# Minibinder variants against ribosomal protein eL30B

The target was the eukaryotic large ribosomal subunit protein eL30B.

Target sequence: MSAAPTTAPVAAVSKKGKKSGDTINSKLALTMKSGKYVLGYKSTLKTLRSGKAKLILIAANAPPLRKSELEYYAMLSRCSVHHYSGNNIDLGTACGKLFRVGVLAVIDAGDSDILAA

Starting binder: SLLEERLEFVREAFEEMERARELFQELYREYPDDPVFRELFRRQDEAFRELRRRVREFERTLSDESYRRFLRAFEELKRINRRILEEFKKRQ

This is the structural model for those sequences.
Amino acid sequence: MSAAPTTAPVAAVSKKGKKSGDTINSKLALTMKSGKYVLGYKSTLKTLRSGKAKLILIAANAPPLRKSELEYYAMLSRCSVHHYSGNNIDLGTACGKLFRVGVLAVIDAGDSDILAA
Amino acid sequence: SLLEERLEFVREAFEEMERARELFQELYREYPDDPVFRELFRRQDEAFRELRRRVREFERTLSDESYRRFLRAFEELKRINRRILEEFKKRQ
């Protein structure tokens, strides 16, 4: 007998959800290769104040005052904020770096759609 | 149109300052007896009420003059908020 039941390929590809946490890391990696960015608190603040930042990512273990300050300047410059689920070690690794990254700013997404999502 | 753009900006700016006020109040709770913060947050409160007043005035009149008054109130509140953040940094 035949006919495989066909579950329509369930969204054929609805494994893990196409844009889970792995997706932000993939988008970030592409921006790191093809875009423009700054890493670290002081550089991110400078970039926010000059209006060049399009998105900032803040590690989960950022100190509360620093997080609030970053959120405030992002609101003023119409910059999106992503609260990264990992700590500064995880974010550093996601950036392809061998050091901790507590916050970063994306100036140009490059080939990534990180700003679209 | 320019009027629609201004209305959208004015409303969004006010909503942003409402959210900023909440953020700063959370930080302030850590310094309940600090006289510098007491005065700065008093000034912030006054500037926020002035901003609200100018938003309402612009929404009612739609004039260039009321828009300029809104902009001045917005800049003043931003200046105070920056001062508050700098004072928080001194205590860290």
């Amino acid at each position: 007998m035949s006919a495989a039941p066909t579950t329509a390929p369930v969204a054929a590809v609805s494994k893990k959800g196409k844009k889970s946490g792995d997706t932000i890391n993939s988008k970030l990696a592409l921006t790191m290769k093809s875009g423009k960015y700054v890493l670290g608190y002081k550089s991110t603040l400078k970039t926010l104040r000059s209006g060049k930042a399009k998105l900032i990512l803040i590690a989960a273990n950022a100190p509360p005052l620093r997080k609030s300050e970053l959120e405030y300047y992002a609101m003023l410059s119409r910059c999106s904020v992503h609260h990264y689920s990992g700590n500064n070690i995880d974010l550093g690794t996601a950036c392809g770096k061998l050091f901790r990254v507590g916050v970063l700013a994306v100036i140009d997404a490059g080939d990534s759609d990180i700003l679209a999502a | 149109s320019l009027l629609e753009e201004r209305l959208e900006f004015v409303r969004e700016a006010f909503e942003e300052m409402e959210r900023a006020r909440e953020l700063f109040q959370e930080l302030y709770r850590e310094y309940p007896d600090d006289p510098v913060f007491r005065e700065l947050f008093r000034r912030q409160d006054e500037a926020f009420r002035e901003l609200r007043r100018r938003v309402r005035e612009f929404e009612r009149t739609l004039s260039d003059e009321s828009y300029r008054r809104f902009l001045r109130a917005f800049e003043e509140l931003k200046r105070i908020n920056r001062r508050i953040l700098e004072e928080f940094k001194k205590r860290q």

All structures and binding effects described here were computed, so however plausible they look, none is a measurement.

## The contacts around target Arg78, Met75 and Tyr72

The first variant changed binder phenylalanine 9 to leucine and glutamine 92 to valine. Phe9 had rested against target Arg78, and Gln92 against target Leu65. Predicted binding was weaker than for the starting design, and the binder could not be placed reliably. Shorter side chains may have lost contact at opposite ends of the site, though either mutation could have been responsible.

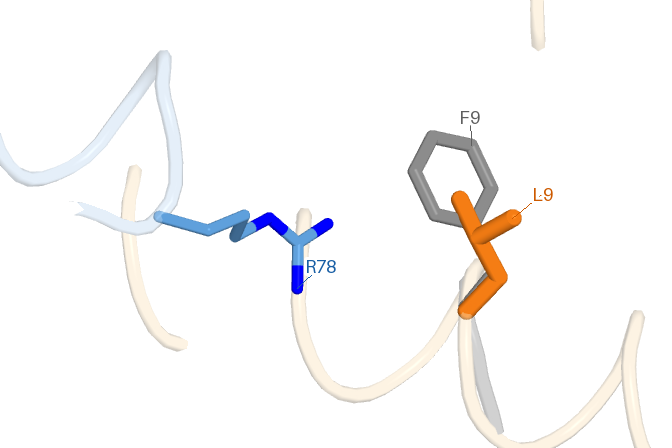
Binder phenylalanine 9 to leucine beside target Arg78, with the old side chain in gray, the new one in orange and target residues in blue. In every panel, a dashed line is a polar contact in that particular model; the text follows the consensus of the predictions, so the two can differ.

Next, again from the starting design, came leucine 23 to arginine and asparagine 81 to valine. Leu23 had only grazed target Ser68, Glu71 and Met75, while Asn81 lay against target Tyr72 and hydrogen-bonded to it. Computed binding went down, leaving no dependable complex to inspect. A valine side chain cannot make that hydrogen bond, which is one plausible cost.

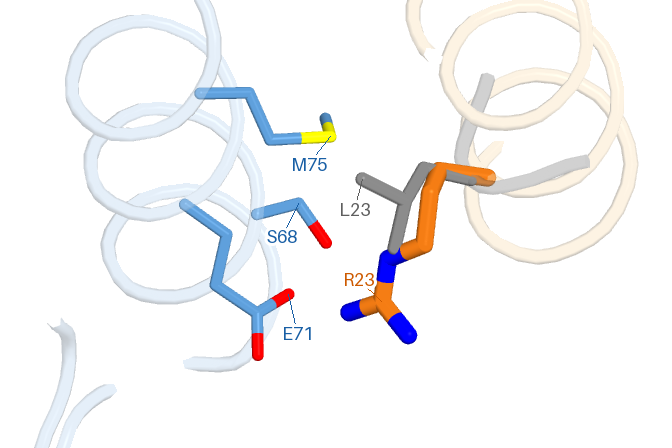
Binder leucine 23 to arginine, with target Lys67, Ser68, Glu71 and Met75.

Lysine 78 to valine was paired with asparagine 81 to alanine, altering the binder's contacts with target Leu76 and Tyr72, respectively. This pair came out behind in the prediction, with its position on the target uncertain. Lysine's long carbon chain can serve as a hydrophobic surface, so valine may have fallen short of Leu76 while alanine gave up the hydrogen bond.

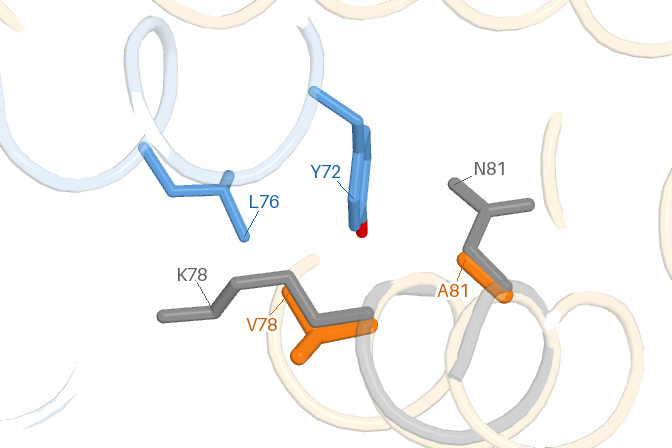
Binder lysine 78 to valine and asparagine 81 to alanine, with target Tyr72 and Leu76.

Another variant combined phenylalanine 9 to glutamate with arginine 19 to methionine. The original residues had leaned on target Arg78 and Met75, respectively. Predicted binding was weaker, and no clear binding mode emerged. An acid near arginine and a methionine near methionine both look reasonable on paper, so the contacts offered no firm explanation.

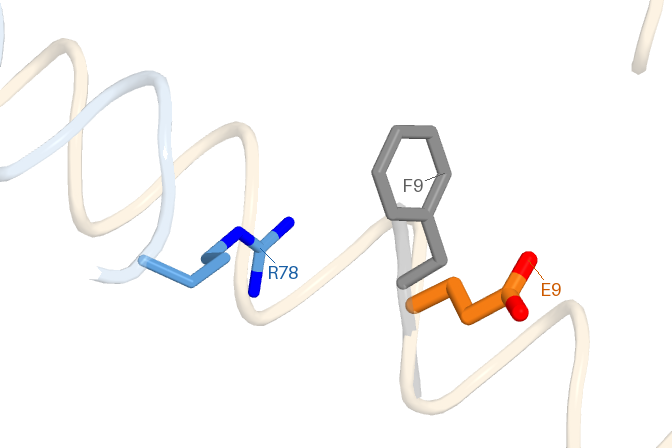
Binder phenylalanine 9 to glutamate, next to target Arg78.

Arginine 19 to valine came with phenylalanine 24 to threonine, replacing side chains that had touched target Met75 and Tyr72. Computed binding went down sharply, and the model found no convincing placement. Both replacements are small and beta-branched, so they may have covered less of the target while also suiting the binder's first helix poorly.

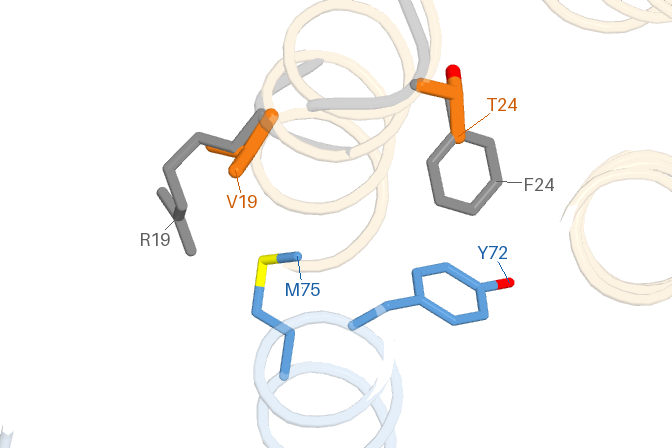
Binder phenylalanine 24 to threonine and arginine 19 to valine, with target Tyr72 and Met75.

Leucine 23 to glutamine and asparagine 81 to leucine revisited the light contacts around target Glu71 and the hydrogen bond to target Tyr72. The variant came out behind the starting design in the prediction, without a trustworthy structure. Leucine is close to asparagine in size, which hinted that binder position 81 needed a polar group as well as bulk, although Gln23 could also have hurt.

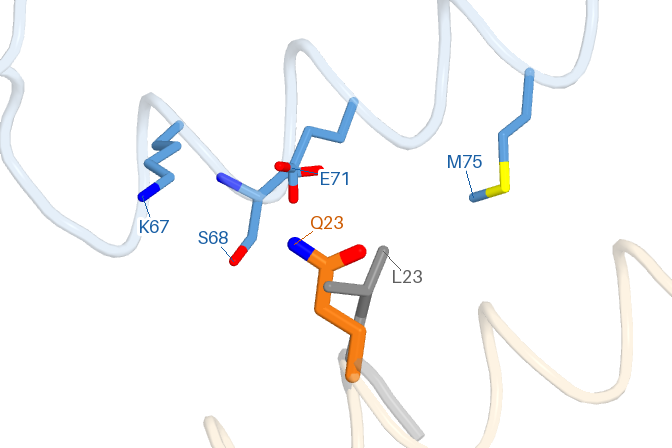
Binder leucine 23 to glutamine, with target Lys67, Ser68, Glu71 and Met75.

In the binder's first helix, glutamate 12 to phenylalanine was combined with glutamate 16 to valine. Each glutamate had formed a salt bridge with target Arg78. Predicted binding was much stronger, and this became the best design so far, with both mutations carried forward.

Phe12 lay against target Arg78, and Val16 met target Met75 and Leu76. Elsewhere on the binder, Glu8 took up a salt bridge with Arg78, Phe9 lost its contact with that residue, and Phe74 reached Leu76. The pair probably helped by burying more hydrophobic surface while the arginine still had a charged partner, but neither mutation was tested alone.

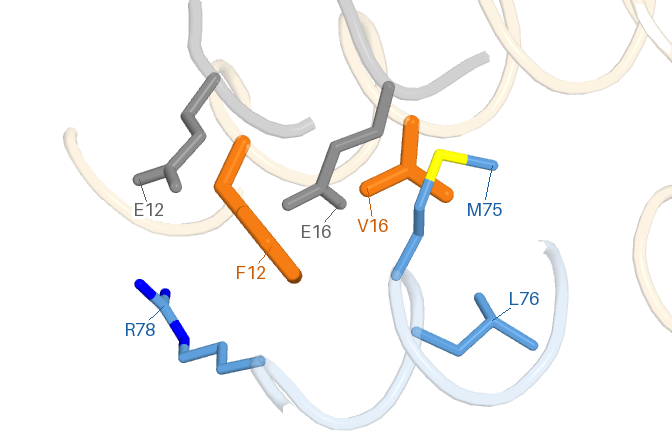
Binder glutamate 16 to valine and glutamate 12 to phenylalanine, with target Met75, Leu76 and Arg78.

## The target helix from Leu65 to Leu76, and nearby Arg49

On this new background, alanine 20 to leucine was tried with arginine 82 to tyrosine. Ala20 had sat against target Tyr72, and Arg82 close to the like charge of target Arg49. Computed binding went far down, and the complex was too uncertain to interpret. An alanine already touching the target often has little room to grow, so crowding may have outweighed any relief from charge repulsion.

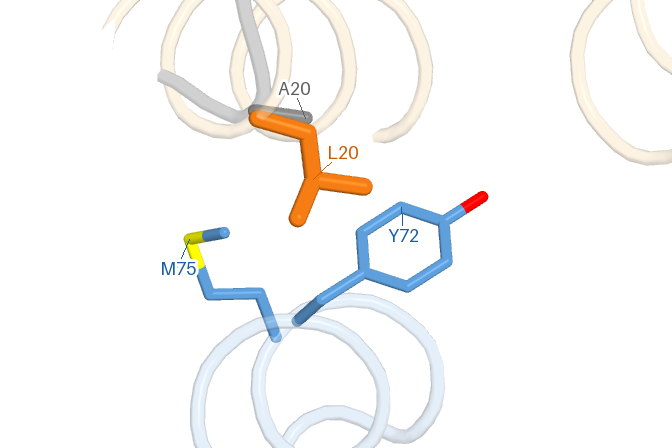
Binder alanine 20 to leucine, with target Tyr72 and Met75.

The next pair was glutamate 8 to tyrosine and arginine 82 to leucine. Glu8 had supplied the salt bridge to target Arg78, while Arg82 neighbored target Arg49. In the prediction, this variant came out far behind the best design so far. Tyr8 still touched Arg78, but Leu82 only brushed target Tyr73, and binder Leu85 lost contact with that ring. Giving up the salt bridge and loosening the packing at Tyr73 were both likely costs.

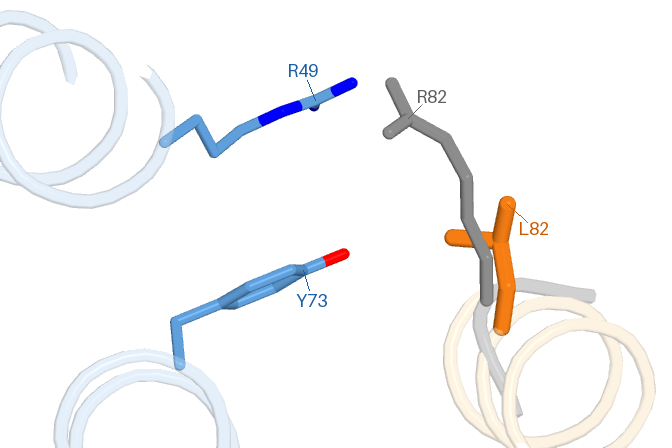
Binder arginine 82 to leucine, with target Arg49 and Tyr73.

Phenylalanine 24 to alanine was then paired with lysine 89 to phenylalanine. Phe24 had pressed against target Tyr72, while Lys89 hydrogen-bonded to target Tyr41 and formed a salt bridge with target Glu69. Predicted binding was much weaker. No reliable arrangement emerged, but alanine presumably left Tyr72 less covered, and phenylalanine could replace neither of the lysine's polar interactions.

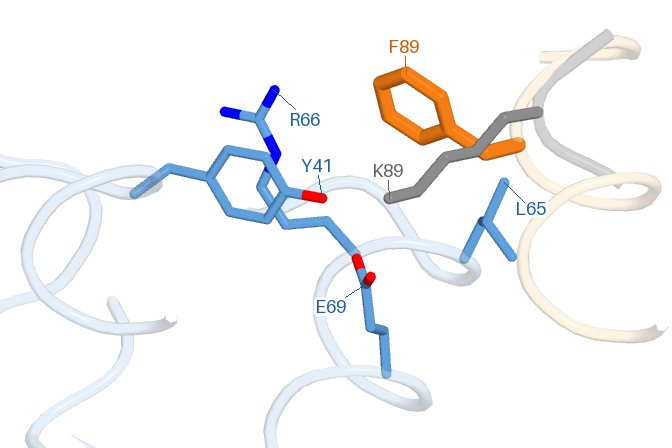
Binder lysine 89 to phenylalanine, with target Tyr41, Leu65, Arg66 and Glu69.

Leucine 27 to glutamine and lysine 78 to asparagine changed the binder's partners for target Leu65 and Leu76, respectively. Computed binding went down steeply. Gln27 only skimmed target Pro64, Leu65 and Ser68, whereas Asn78 kept the Leu76 contact and added a hydrogen bond to target Tyr72.

Binder Val16, however, came away from Leu76, and binder Lys89 lost its hydrogen bond to target Tyr41. These losses apparently outweighed both the new bond and the separation of binder Arg82 from target Arg49.

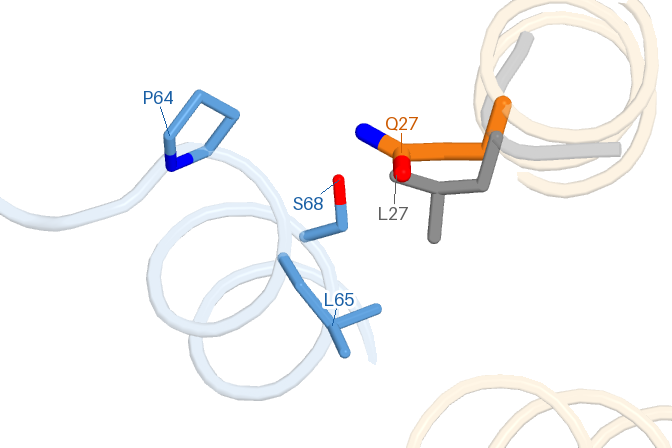
Binder leucine 27 to glutamine, with target Pro64, Leu65 and Ser68.

Methionine 17 to isoleucine went in with asparagine 81 to leucine. Both original residues touched target Tyr72 in the best design so far, with Asn81 also making its hydrogen bond. The result was much weaker predicted binding and no settled placement. Every variant lacking Asn81 had fared poorly, consistent with a role for that bond, though each carried a second mutation.

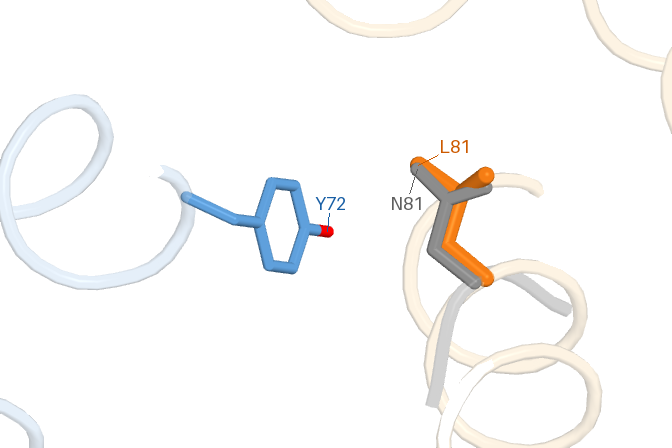
Binder asparagine 81 to leucine, beside target Tyr72.

Valine 16 to phenylalanine and lysine 78 to phenylalanine introduced aromatic rings on the binder's first and third helices. Both old side chains had contacted target Leu76, and Val16 also touched target Met75. The pair came out far behind in the prediction, with no credible bound structure. Two large rings converging on the same leucine may have overfilled the space.

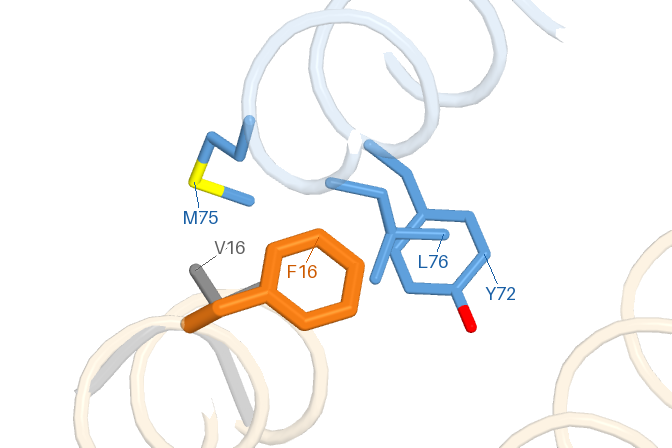
Binder valine 16 to phenylalanine, with target Tyr72, Met75 and Leu76.

Phenylalanine 37 to leucine accompanied arginine 82 to aspartate. Phe37, on the binder's second helix, had no consistent target contact, while Arg82 still sat near target Arg49. Computed binding went up, and both mutations were kept in the new best design so far.

Asp82 hydrogen-bonded to target Tyr73, Leu37 made no steady contact either, and binder Met17 eased away from target Tyr72. The new bond and the reversed charge near Arg49 were the likeliest explanation, although an indirect effect of Leu37 could not be excluded. Merely removing the positive charge had not been enough in the pairs containing Tyr82 or Leu82.

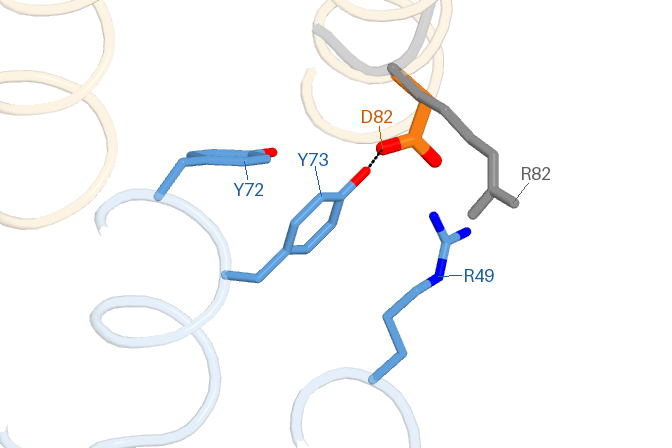
Binder arginine 82 to aspartate, with target Arg49, Tyr72 and Tyr73.

## The surfaces around target Glu69 and Tyr72

From that design, leucine 85 to glutamine was combined with phenylalanine 88 to tyrosine. Leu85 had nestled among target Glu69, Tyr72 and Tyr73, and Phe88 against target Leu65. Predicted binding was far weaker. Tyr88 preserved the Leu65 contact, but Gln85 held on to Glu69 alone. The loss of hydrophobic packing against the target's tyrosines was therefore the more likely cause.

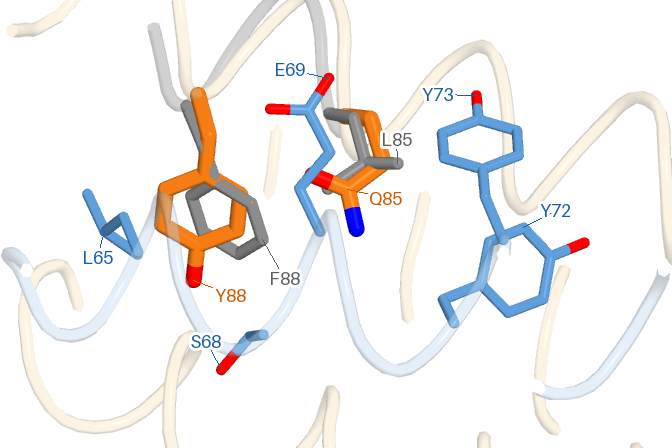
Binder leucine 85 to glutamine and phenylalanine 88 to tyrosine, with target Leu65, Ser68, Glu69, Tyr72 and Tyr73.

Phenylalanine 24 to methionine and lysine 89 to histidine revisited the packing against target Tyr72 and the polar links to target Tyr41 and Glu69. Computed binding was about unchanged, and the mutations were not carried forward.

Met24 still covered Tyr72. His89 hydrogen-bonded to Tyr41 and Glu69 and rested against target Leu65 and Glu69, while binder Leu23 gained contact with target Ser68. Each replacement seemed to do much of its predecessor's job, even without the salt bridge.

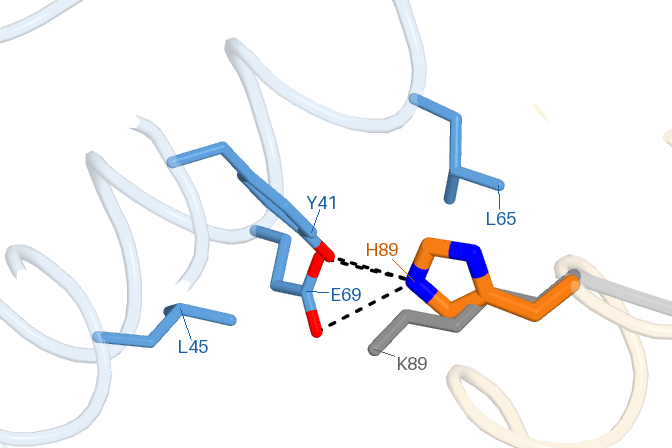
Binder lysine 89 to histidine, with target Tyr41, Leu45, Leu65 and Glu69.

Methionine 17 to valine was tested with phenylalanine 24 to tyrosine. Met17 had made only glancing contact with target Tyr72 and Leu76, while Phe24 lay against Tyr72. This variant came out far behind in the prediction, and its placement was unresolved. The added hydroxyl may have been hard to accommodate, or valine may have disturbed the binder's own packing.

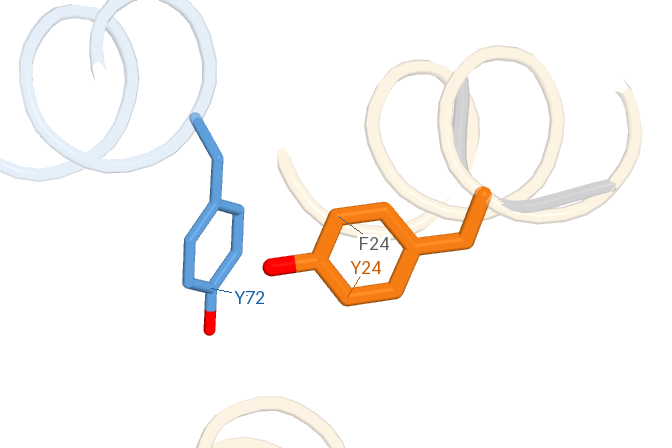
Binder phenylalanine 24 to tyrosine, beside target Tyr72.

## The whole interface

The best design overall carried glutamate 12 to phenylalanine, glutamate 16 to valine, phenylalanine 37 to leucine and arginine 82 to aspartate. Its predicted binding was much stronger than that of the starting design, and its interface was modelled with confidence.

Final binder: SLLEERLEFVRFAFEVMERARELFQELYREYPDDPVLRELFRRQDEAFRELRRRVREFERTLSDESYRRFLRAFEELKRINDRILEEFKKRQ

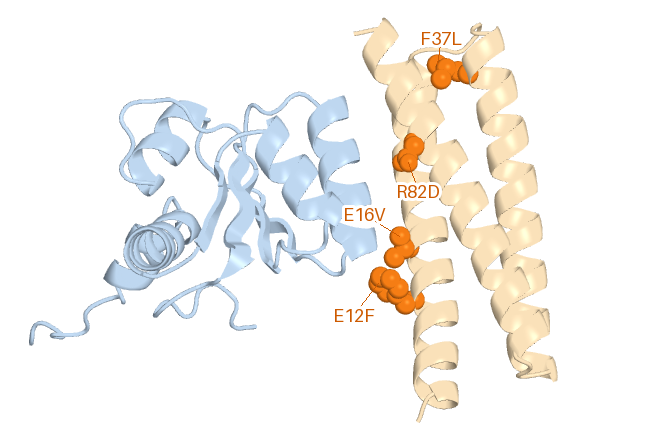
The final complex, with the target in pale blue, the binder in pale orange and the side chains that differ from the start as orange spheres.

The predictions favored a binder whose first and third helices laid hydrophobic surface along the target helix from Leu65 to Leu76. Binder Ala20, Phe24 and Leu85 surrounded target Tyr72, with methionine apparently tolerated at position 24. Binder Leu27 and Phe88 covered target Leu65, while binder Val16, Phe74 and the long side chains of Arg19 and Lys78 covered the target's Met75 and Leu76 patch.

The favored polar residues each had a specific partner: binder Asn81 with target Tyr72, binder Asp82 with target Tyr73, and lysine or histidine at binder position 89 with target Tyr41 and Glu69. Target Arg78 was best served by an acid at binder position 8 together with an aromatic ring at 12.

Because the mutations came in pairs, advice on any single position remains an inference. Within that limit, the predictions argued against bulky residues at binder positions 16 and 20, small or hydroxyl-bearing ones at 24, polar ones at 27 and 85, nonpolar ones at 81 and 89, and a positive charge facing target Arg49.